# Fitting a minibinder to a plant leucine-rich repeat protein

How can one small protein complement a surface where aromatic rings, exposed backbone and charges of both signs lie side by side? That is the problem posed by our target, a leucine-rich repeat-containing N-terminal plant-type domain-containing protein from Pentapetalae.

Here is the target: MTTSLALSSLALIAFWASLAAGNADGDALTALKQSLSDPDHALDSWDPNLVNPCTWFHITCNSNNRVVRLDLAGLNLGGVLVPQLGNLDTLQYLELFKNNIQGSIPAELGNLKSLLSFDLYNNNISGTIPPALGNLKQLLFLRLNENPLLSGAVPPEILSLPNLRQLDVSSTGVAGAPPAPAAFR

And our 89-residue starting binder: MYEPKQLPGDLDLDNLEEVKAKIKGALKNGSNSKIEVMMVGESELDGEEAVTVDAKLDNGDVVKLHIKTKIKDKEEIRKIAEKIIEEIQ

Predicted starting complex, target first:
């Protein structure tokens, strides 16, 4: 106890806050690993005993050891996404395309306030597009195409996103969705 | 006990020399370890097709490369990544 007081209290608080945030990122990703089907063992490097996930394959961190990229494209992943992904509040790139992921998009992904790119295309996602994704004010790319079971409408909150450069819902059950991308411009 | 860390690294093939210098600078403060490409995967960067490369030093440190490219052949990308890593070492 007195040893912590012998160190600079402000520096120690900042160090422990950074360490705790990195552990929370690892906890969210561990929850995802447990919910996904991974027959090709793409996630075997994800070791929860490490102090943070920044040496895990498919994970990229910033200089504060916070997760900024999740690169899981084309890995033959199945299973479902988890609400805990919404705890990755420094995440900028969520790249899940070309898998067999099922279930709905968790509304908690609307908590990803730093998100720039969300790619979930070419999966088996069902349900509707959560209006909470309209909270992602930094979002540039939202690509949900090639999810035939995705349904409903694009929420007005998403259509109003200030920085959105690309929204793709083609080859889905979303109302007004265009046909498959093979009809390129 | 040594805890492996991610080394700084972003790759954009359009900025290849800048990224090599950045990684080389980071490696000067660590060991001169051999680097092995461990995996190559599909990715997206700035709305464009990309690949991610995870490489590991023998001390457990990792280098994460994000390469904008339309090349789809994973073995060709592995060879490009290995050349880049060899030039840095």
């Amino acid at each position: 106890m007195t040893t912590s007081l012998a160190l600079s209290s402000l520096a120690l608080i900042a160090f422990w806050a950074s360490l705790a945030a990195g552990n929370a990122d690892g906890d969210a990703l561990t929850a995802l690993k447990q919910s996904l089907s991974d027959p090709d063992h793409a996630l075997d490097s994800w070791d929860p005993n490490l102090v943070n996930p920044c040496t895990w394959f498919h994970i990229t961190c910033n200089s504060n050891n916070r997760v900024v990229r999740l690169d899981l494209a084309g890995l033959n992943l199945g299973g479902v996404l988890v609400p805990q992904l919404g705890n990755l509040d420094t995440l900028q790139y969520l790249e899940l395309f070309k898998n067999n992921i099922q279930g709905s998009i968790p509304a908690e992904l609307g908590n990803l306030k730093s998100l720039l790119s969300f790619d979930l295309y070419n999966n088996n996602i069902s349900g509707t597009i959560p209006p909470a994704l309209g909270n992602l004010k930094q979002l540039l790319f939202l690509r949900l195409n090639e999810n035939p079971l995705l349904s409903g409408a694009v929420p007005p909150e998403i259509l109003s996103l200030p920085n959105l450069r690309q929204l793709d819902v083609s080859s889905t059950g979303v109302a007004g969705a265009p046909p498959a991308p093979a009809a390129f411009r | 006990m040594y805890e492996p860390k991610q080394l700084p690294g972003d790759l954009d093939l359009d900025n290849l020399e800048e990224v090599k210098a950045k990684i080389k600078g980071a490696l000067k403060n660590g060991s001169n370890s051999k680097i092995e490409v461990m995996m190559v995967g599909e990715s997206e960067l700035d709305g464009e097709e990309a690949v991610t490369v995870d490489a590991k030093l023998d001390n457990g440190d990792v280098v994460k490369l994000h390469i904008k490219t339309k090349i789809k052949d994973k073995e060709e990308i592995r060879k490009i990544a290995e050349k880049i890593i060899e030039e840095i070492q």

Every structure and binding verdict here comes from computation, with no experimental measurement behind it.

The binder starts with strands 2, 3 and 4 against the target, reaching from the target's Phe57 loop across Arg69 and Asp71 to Lys98 and Arg143. Each candidate is built from, and compared with, the best so far, which we call the working design. Mutated residues always belong to the binder, and their contact partners to the target.

## 1. Asp10 to Glu, Met38 to Lys, Thr52 to Tyr

Thr52, on strand 3, rests against the target's Asp71, and Met38, on strand 2, against Phe57. Asp10, on strand 1, has no lasting partner.

The result is a predicted gain, and this becomes the working design. Tyr52 keeps Asp71 and also reaches the target's His58, hydrogen bonding to its backbone. Lys38 still meets Phe57, Glu10 stays free, and the binder's His66 trades its hydrogen bond with Thr60 for bonds with Arg69 and Asp71. Tyrosine's reach plausibly helps, although the mutations cannot be separated.

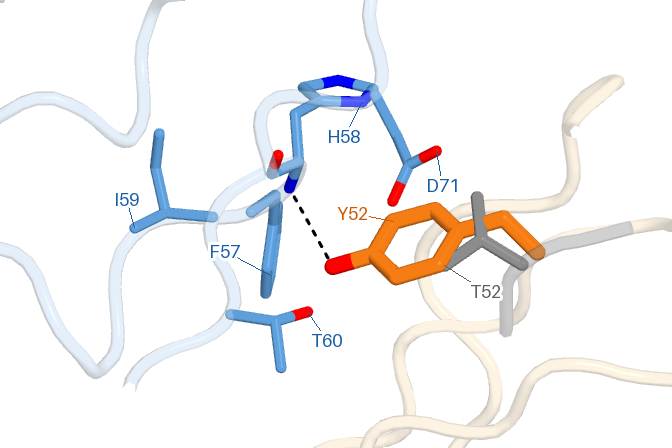
Thr52 to Tyr, with the old side chain gray, the new one orange, and target residues including His58 and Asp71 blue. In every panel, a dashed line is a polar contact in that particular model; the text counts only contacts that most of the models share.

## 2. Leu7 to Ile, Leu16 to Ile

Neither Leu7, on strand 1, nor Leu16, in helix 1, touches the target consistently.

By the model, this candidate is more likely to bind, so both mutations stay. The isoleucines remain off the interface, while the binder's Lys64 picks up Thr55. The contacts offer little explanation.

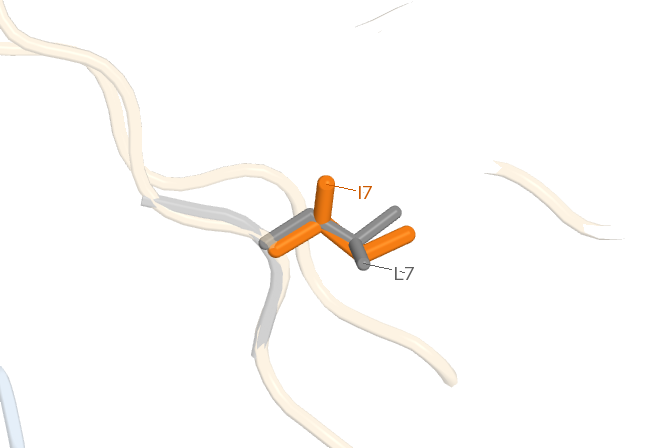
Leu7 to Ile, with no target residue near enough to draw.

## 3. Pro8 to Ala, Leu27 to Lys

Pro8, on strand 1, and Leu27, in helix 1, also lack regular partners.

The prediction is essentially unchanged, and we keep the working design. Ala8 grazes the target's Thr60, apparently too lightly to matter, and Lys27 finds nothing.

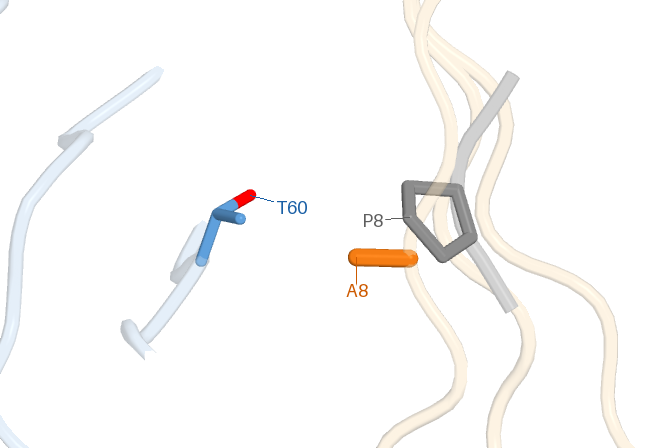
Pro8 to Ala, beside the target's Thr60.

## 4. Glu3 to Asn, Val62 to Leu, Lys64 to Glu

On strand 4, Val62 lies against the target's Thr55 and Phe57, while Lys64 hydrogen bonds to the backbone of Trp56 and Ile59. Glu3, in a loop, brushes Val51.

We get a large predicted loss, and the model cannot place the binder reliably. Glutamate cannot donate hydrogen bonds to backbone carbonyls as lysine does, which is one likely cause.

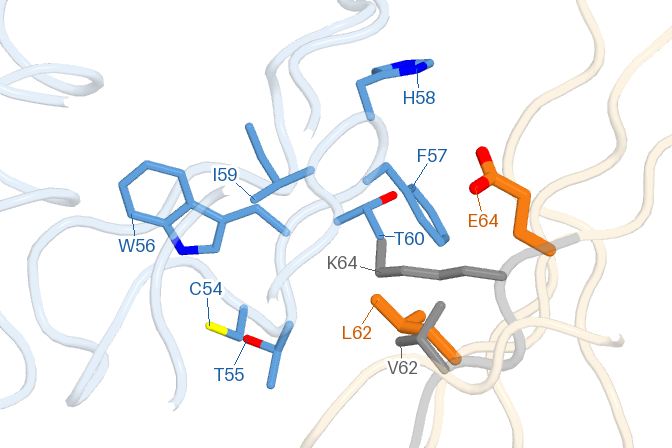
Lys64 to Glu and Val62 to Leu, near the target's Thr55, Trp56, Phe57 and Ile59.

## 5. Glu42 to Asp, Val62 to Gly, Lys64 to Phe

The same strand 4 pair changes, now with Glu42 on strand 2, which touches the target's Phe97 and forms a salt bridge with Lys98.

This candidate is far less likely to bind, by the model, and its position is uncertain. Any mutation could contribute: aspartate shortens the reach, glycine removes packing, and phenylalanine lacks lysine's donor group.

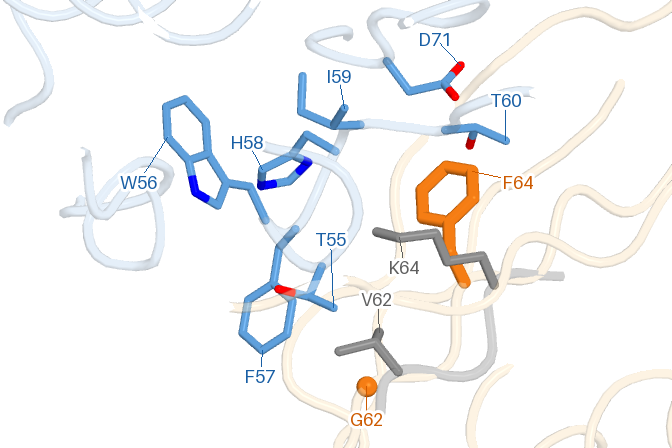
Lys64 to Phe and Val62 to Gly, laid onto the earlier pose near the target's Thr55, Trp56 and Ile59.

## 6. Gln6 to Lys, Lys38 to Arg, Tyr52 to Glu

Gln6, on strand 1, meets the target's Cys54 and hydrogen bonds to the Cys61 backbone. Lys38 touches Phe57, and Tyr52 spans His58 and Asp71.

The predicted loss is large, leaving no trustworthy arrangement to inspect. Replacing a ring with an acid beside the target's Asp71 may both cost packing and add repulsion.

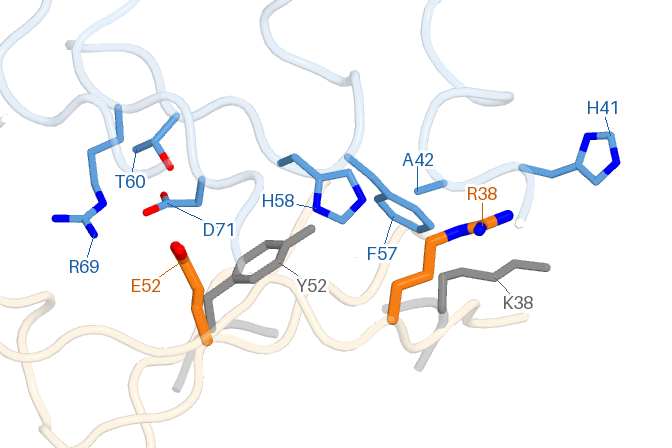
Tyr52 to Glu and Lys38 to Arg, near the target's Phe57, His58 and Asp71.

## 7. Gly25 to Glu, Ile67 to Ser

Gly25 sits in helix 1 and Ile67 on strand 4, neither in sustained contact with the target.

Here comes a predicted gain, and both mutations carry forward. Neither new residue joins the interface, but the binder's Glu42 now meets Ala73, its Glu44 meets Glu95, and its Gly47 backbone hydrogen bonds to Arg143. Perhaps replacing glycine steadies the helix; any effect appears indirect.

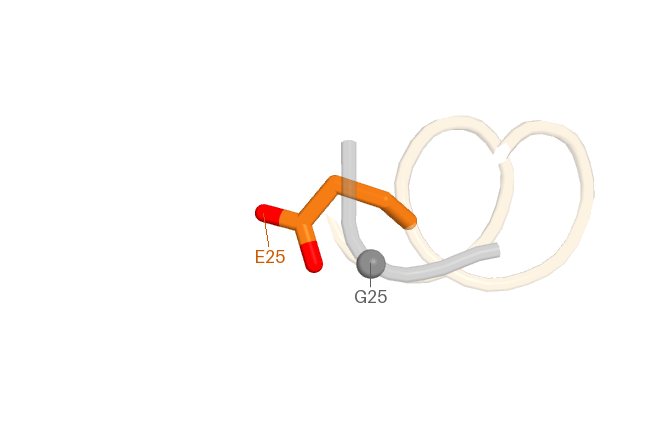
Gly25 to Glu, with the old binder laid onto the new pose and no target residue close enough to draw.

## 8. Met39 to Trp, Gly47 to Leu, Tyr52 to Asn

Met39, on strand 2, nestles against the target's Phe57 and His58. Gly47, in a loop, bonds to Arg143, and Tyr52 engages His58 and Asp71.

The model finds binding far less likely and settles on no dependable placement. Tryptophan may crowd its site, leucine may strain the loop, and asparagine may fall short.

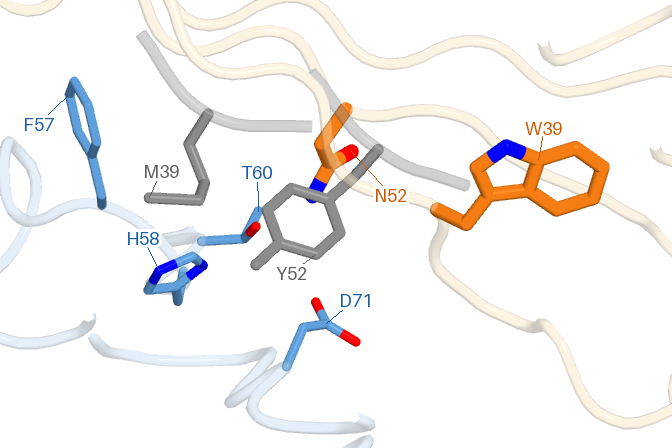
Tyr52 to Asn and Met39 to Trp, near the target's Phe57, His58 and Asp71.

## 9. Gly47 to Trp, His66 to Tyr

Gly47 offers its backbone to the target's Arg143, while His66, on strand 4, hydrogen bonds to Arg69 and Asp71.

A large predicted loss follows. Trp47 finds Phe141, but Tyr66 has no stable partner, and the binder shifts, pulling its Met39 off Phe57 and His58. The larger rings may not fit the earlier arrangement.

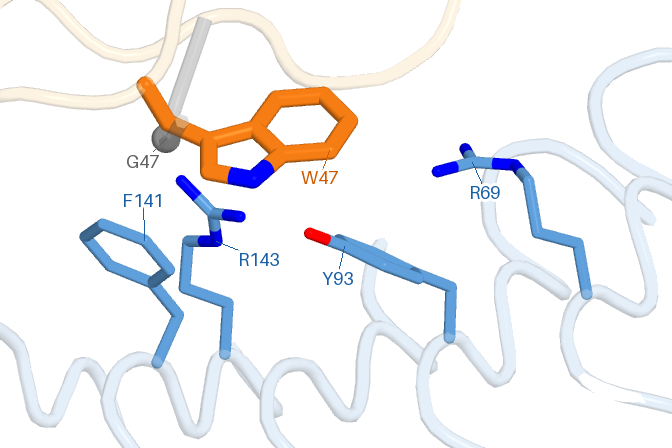
Gly47 to Trp, near the target's Tyr93, Phe141 and Arg143.

## 10. Gly41 to Lys, Glu42 to Lys, Val62 to Tyr

Gly41, on strand 2, has no regular partner. Glu42 pairs with the target's Lys98, and Val62 touches Thr55 and Phe57.

By the model, binding becomes much less likely, with no clear docking position. Putting a positive charge opposite the target's Lys98 is one reasonable suspect.

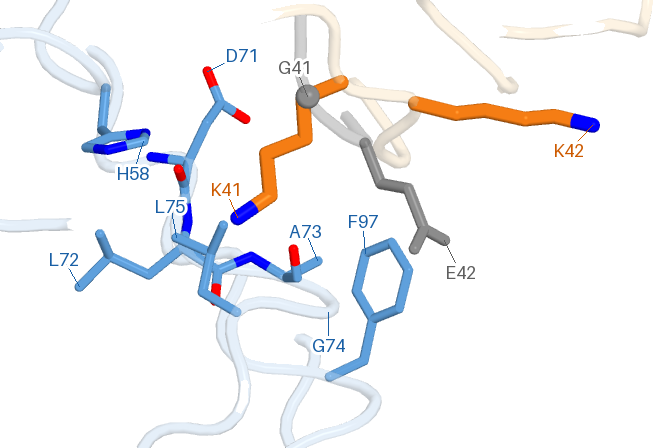
Glu42 to Lys and Gly41 to Lys, laid onto the earlier pose near the target's Asp71, Ala73 and Phe97.

## 11. Glu42 to Asp, Glu49 to Phe, Lys74 to Phe

Glu42 and, on strand 3, Glu49 both form salt bridges with the target's Lys98. Lys74, in helix 2, skims the target's Gly74.

This brings a large predicted loss. Both phenylalanines reach Phe97, but the binder moves, and its Lys38 and Met39 leave Phe57. Aromatic packing seems a poor substitute for the salt bridges.

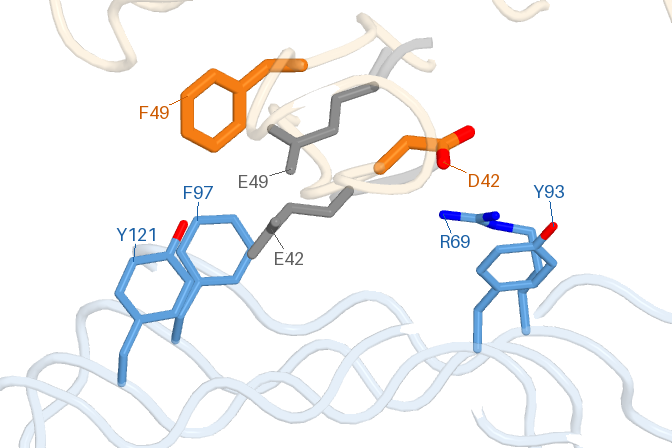
Glu42 to Asp and Glu49 to Phe, with the old binder laid onto the new pose near the target's Arg69, Tyr93 and Phe97.

## 12. Leu45 to Phe, Glu49 to Lys

Leu45, on strand 2, lightly touches the target's Arg69, and Glu49 pairs with Lys98.

The candidate is less likely to bind, by the model. Phe45 settles against Tyr93, but Lys49 now sits near the target's Lys98. Turning attraction into repulsion probably outweighs the added packing.

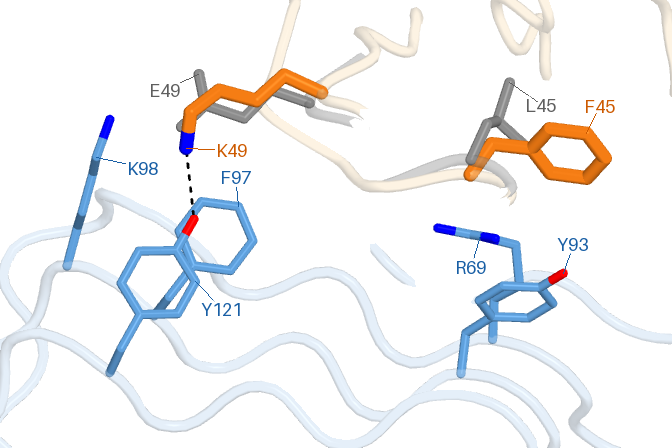
Glu49 to Lys and Leu45 to Phe, near the target's Tyr93 and Lys98.

## 13. Met39 to Val, Lys64 to Met

Both positions address one stretch of the target: Met39 at Phe57 and His58, and Lys64 at the Trp56 and Ile59 backbone.

We see a large predicted loss and no reliable complex. Methionine resembles lysine in shape but lacks its amine, suggesting those hydrogen bonds matter, although the shorter valine could also be responsible.

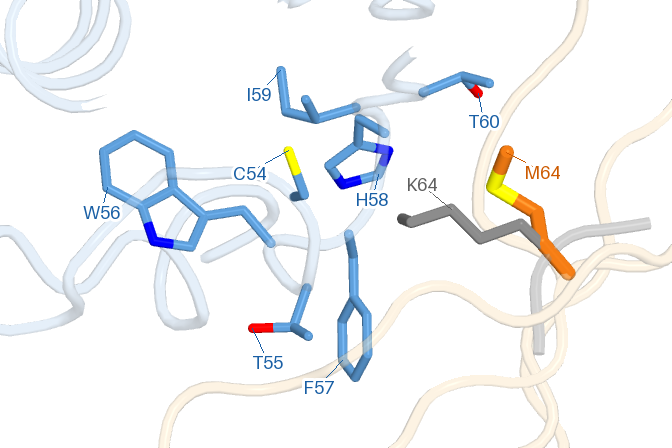
Lys64 to Met, laid onto the earlier pose near the target's Trp56 and Ile59.

## 14. Asp46 to Tyr, Gly47 to Phe, Lys74 to Val

In the binder's loop, Asp46 grazes Phe141 and Gly47 bonds to Arg143. Lys74 only just reaches the target's Gly74.

The model rates binding far less likely. Tyr46 leans on Phe141, while Phe47 and Val74 lose touch, and the binder shifts its Lys38 and Met39 off Phe57. The loop may need glycine's small size or flexibility.

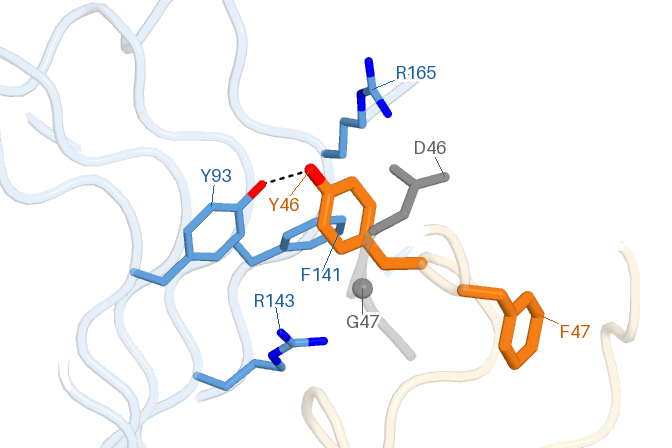
Asp46 to Tyr and Gly47 to Phe, near the target's Phe141 and Arg143.

## 15. Met39 to Ser, Glu42 to Phe

Met39 covers the target's Phe57 and His58, while Glu42 meets Ala73, Phe97 and Lys98.

The outcome is a large predicted loss. Ser39 retains only Phe57, Phe42 merely brushes Asp71 and Ala73, and the binder's Gly47 releases Arg143. Reduced packing and the missing salt bridge may both contribute.

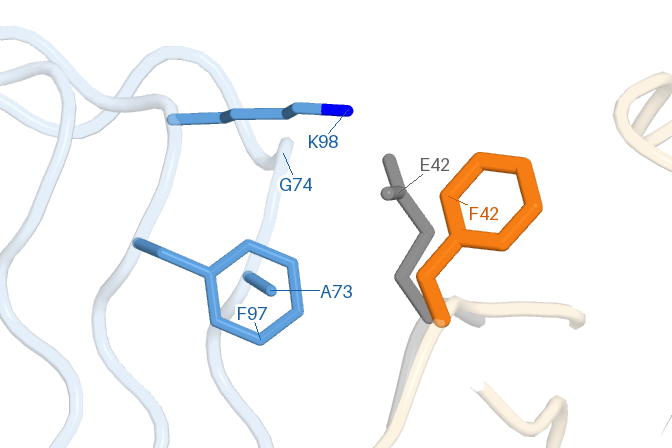
Glu42 to Phe, near the target's Ala73, Phe97 and Lys98.

## 16. Met39 to Gln, Asp46 to Phe, Glu49 to Tyr

Met39 rests on the target's Phe57 and His58, Asp46 skims Phe141, and Glu49 pairs with Lys98.

This candidate is much less likely to bind, by the model. Phe46 reaches Phe141 and Arg165, but Gln39 and Tyr49 disengage, and the displaced binder loses its Ser43 bonds to Arg69 and Asp71. New packing at the edge apparently cannot repay those losses.

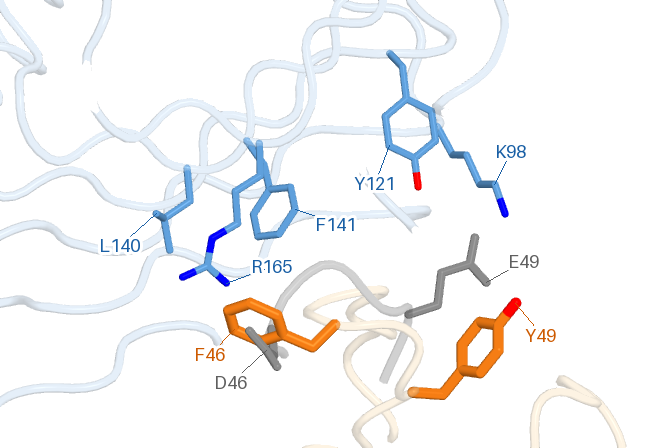
Asp46 to Phe and Glu49 to Tyr, near the target's Lys98, Phe141 and Arg165.

## What this target wants

The best design is candidate 7, a large predicted gain over the start, with a confidently modelled interface. It carries Leu7 to Ile, Asp10 to Glu, Leu16 to Ile, Gly25 to Glu, Met38 to Lys, Thr52 to Tyr and Ile67 to Ser.

Its sequence is: MYEPKQIPGELDLDNIEEVKAKIKEALKNGSNSKIEVKMVGESELDGEEAVYVDAKLDNGDVVKLHSKTKIKDKEEIRKIAEKIIEEIQ

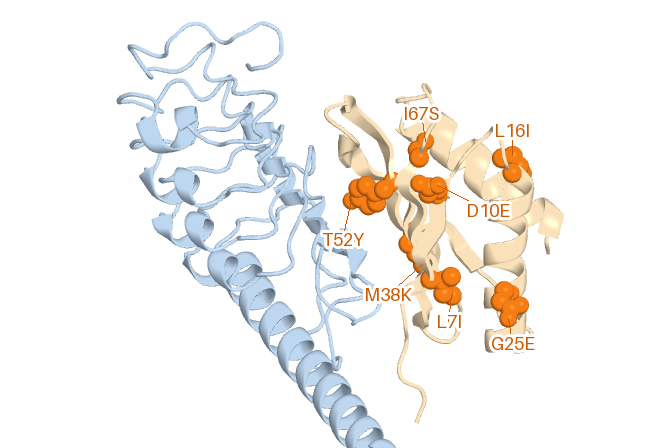
The final complex, with the target pale blue, the binder pale orange, and side chains that differ from the start as orange spheres.

Because mutations come in groups, each position's role remains an inference. Around the target's Phe57 and His58, the predictions favor a binder with flexible, nonpolar Met39, compact Val62, aromatic Tyr52, and Lys64 donating hydrogen bonds to backbone. They favor polar Ser43 and His66 facing the target's Arg69 and Asp71, acidic Glu42 and Glu49 facing its Lys98, and tiny Gly47 beside its Arg143. The binder's Gln6, Glu44 and Asp54 add further polar links.

The predictions argue against removing the binder's Lys64 amine, shrinking its Tyr52, replacing its Met39, or giving up either glutamate opposite the target's Lys98. They also disfavor bulky residues at binder positions 46 and 47, where fresh contacts come with the loss of established ones.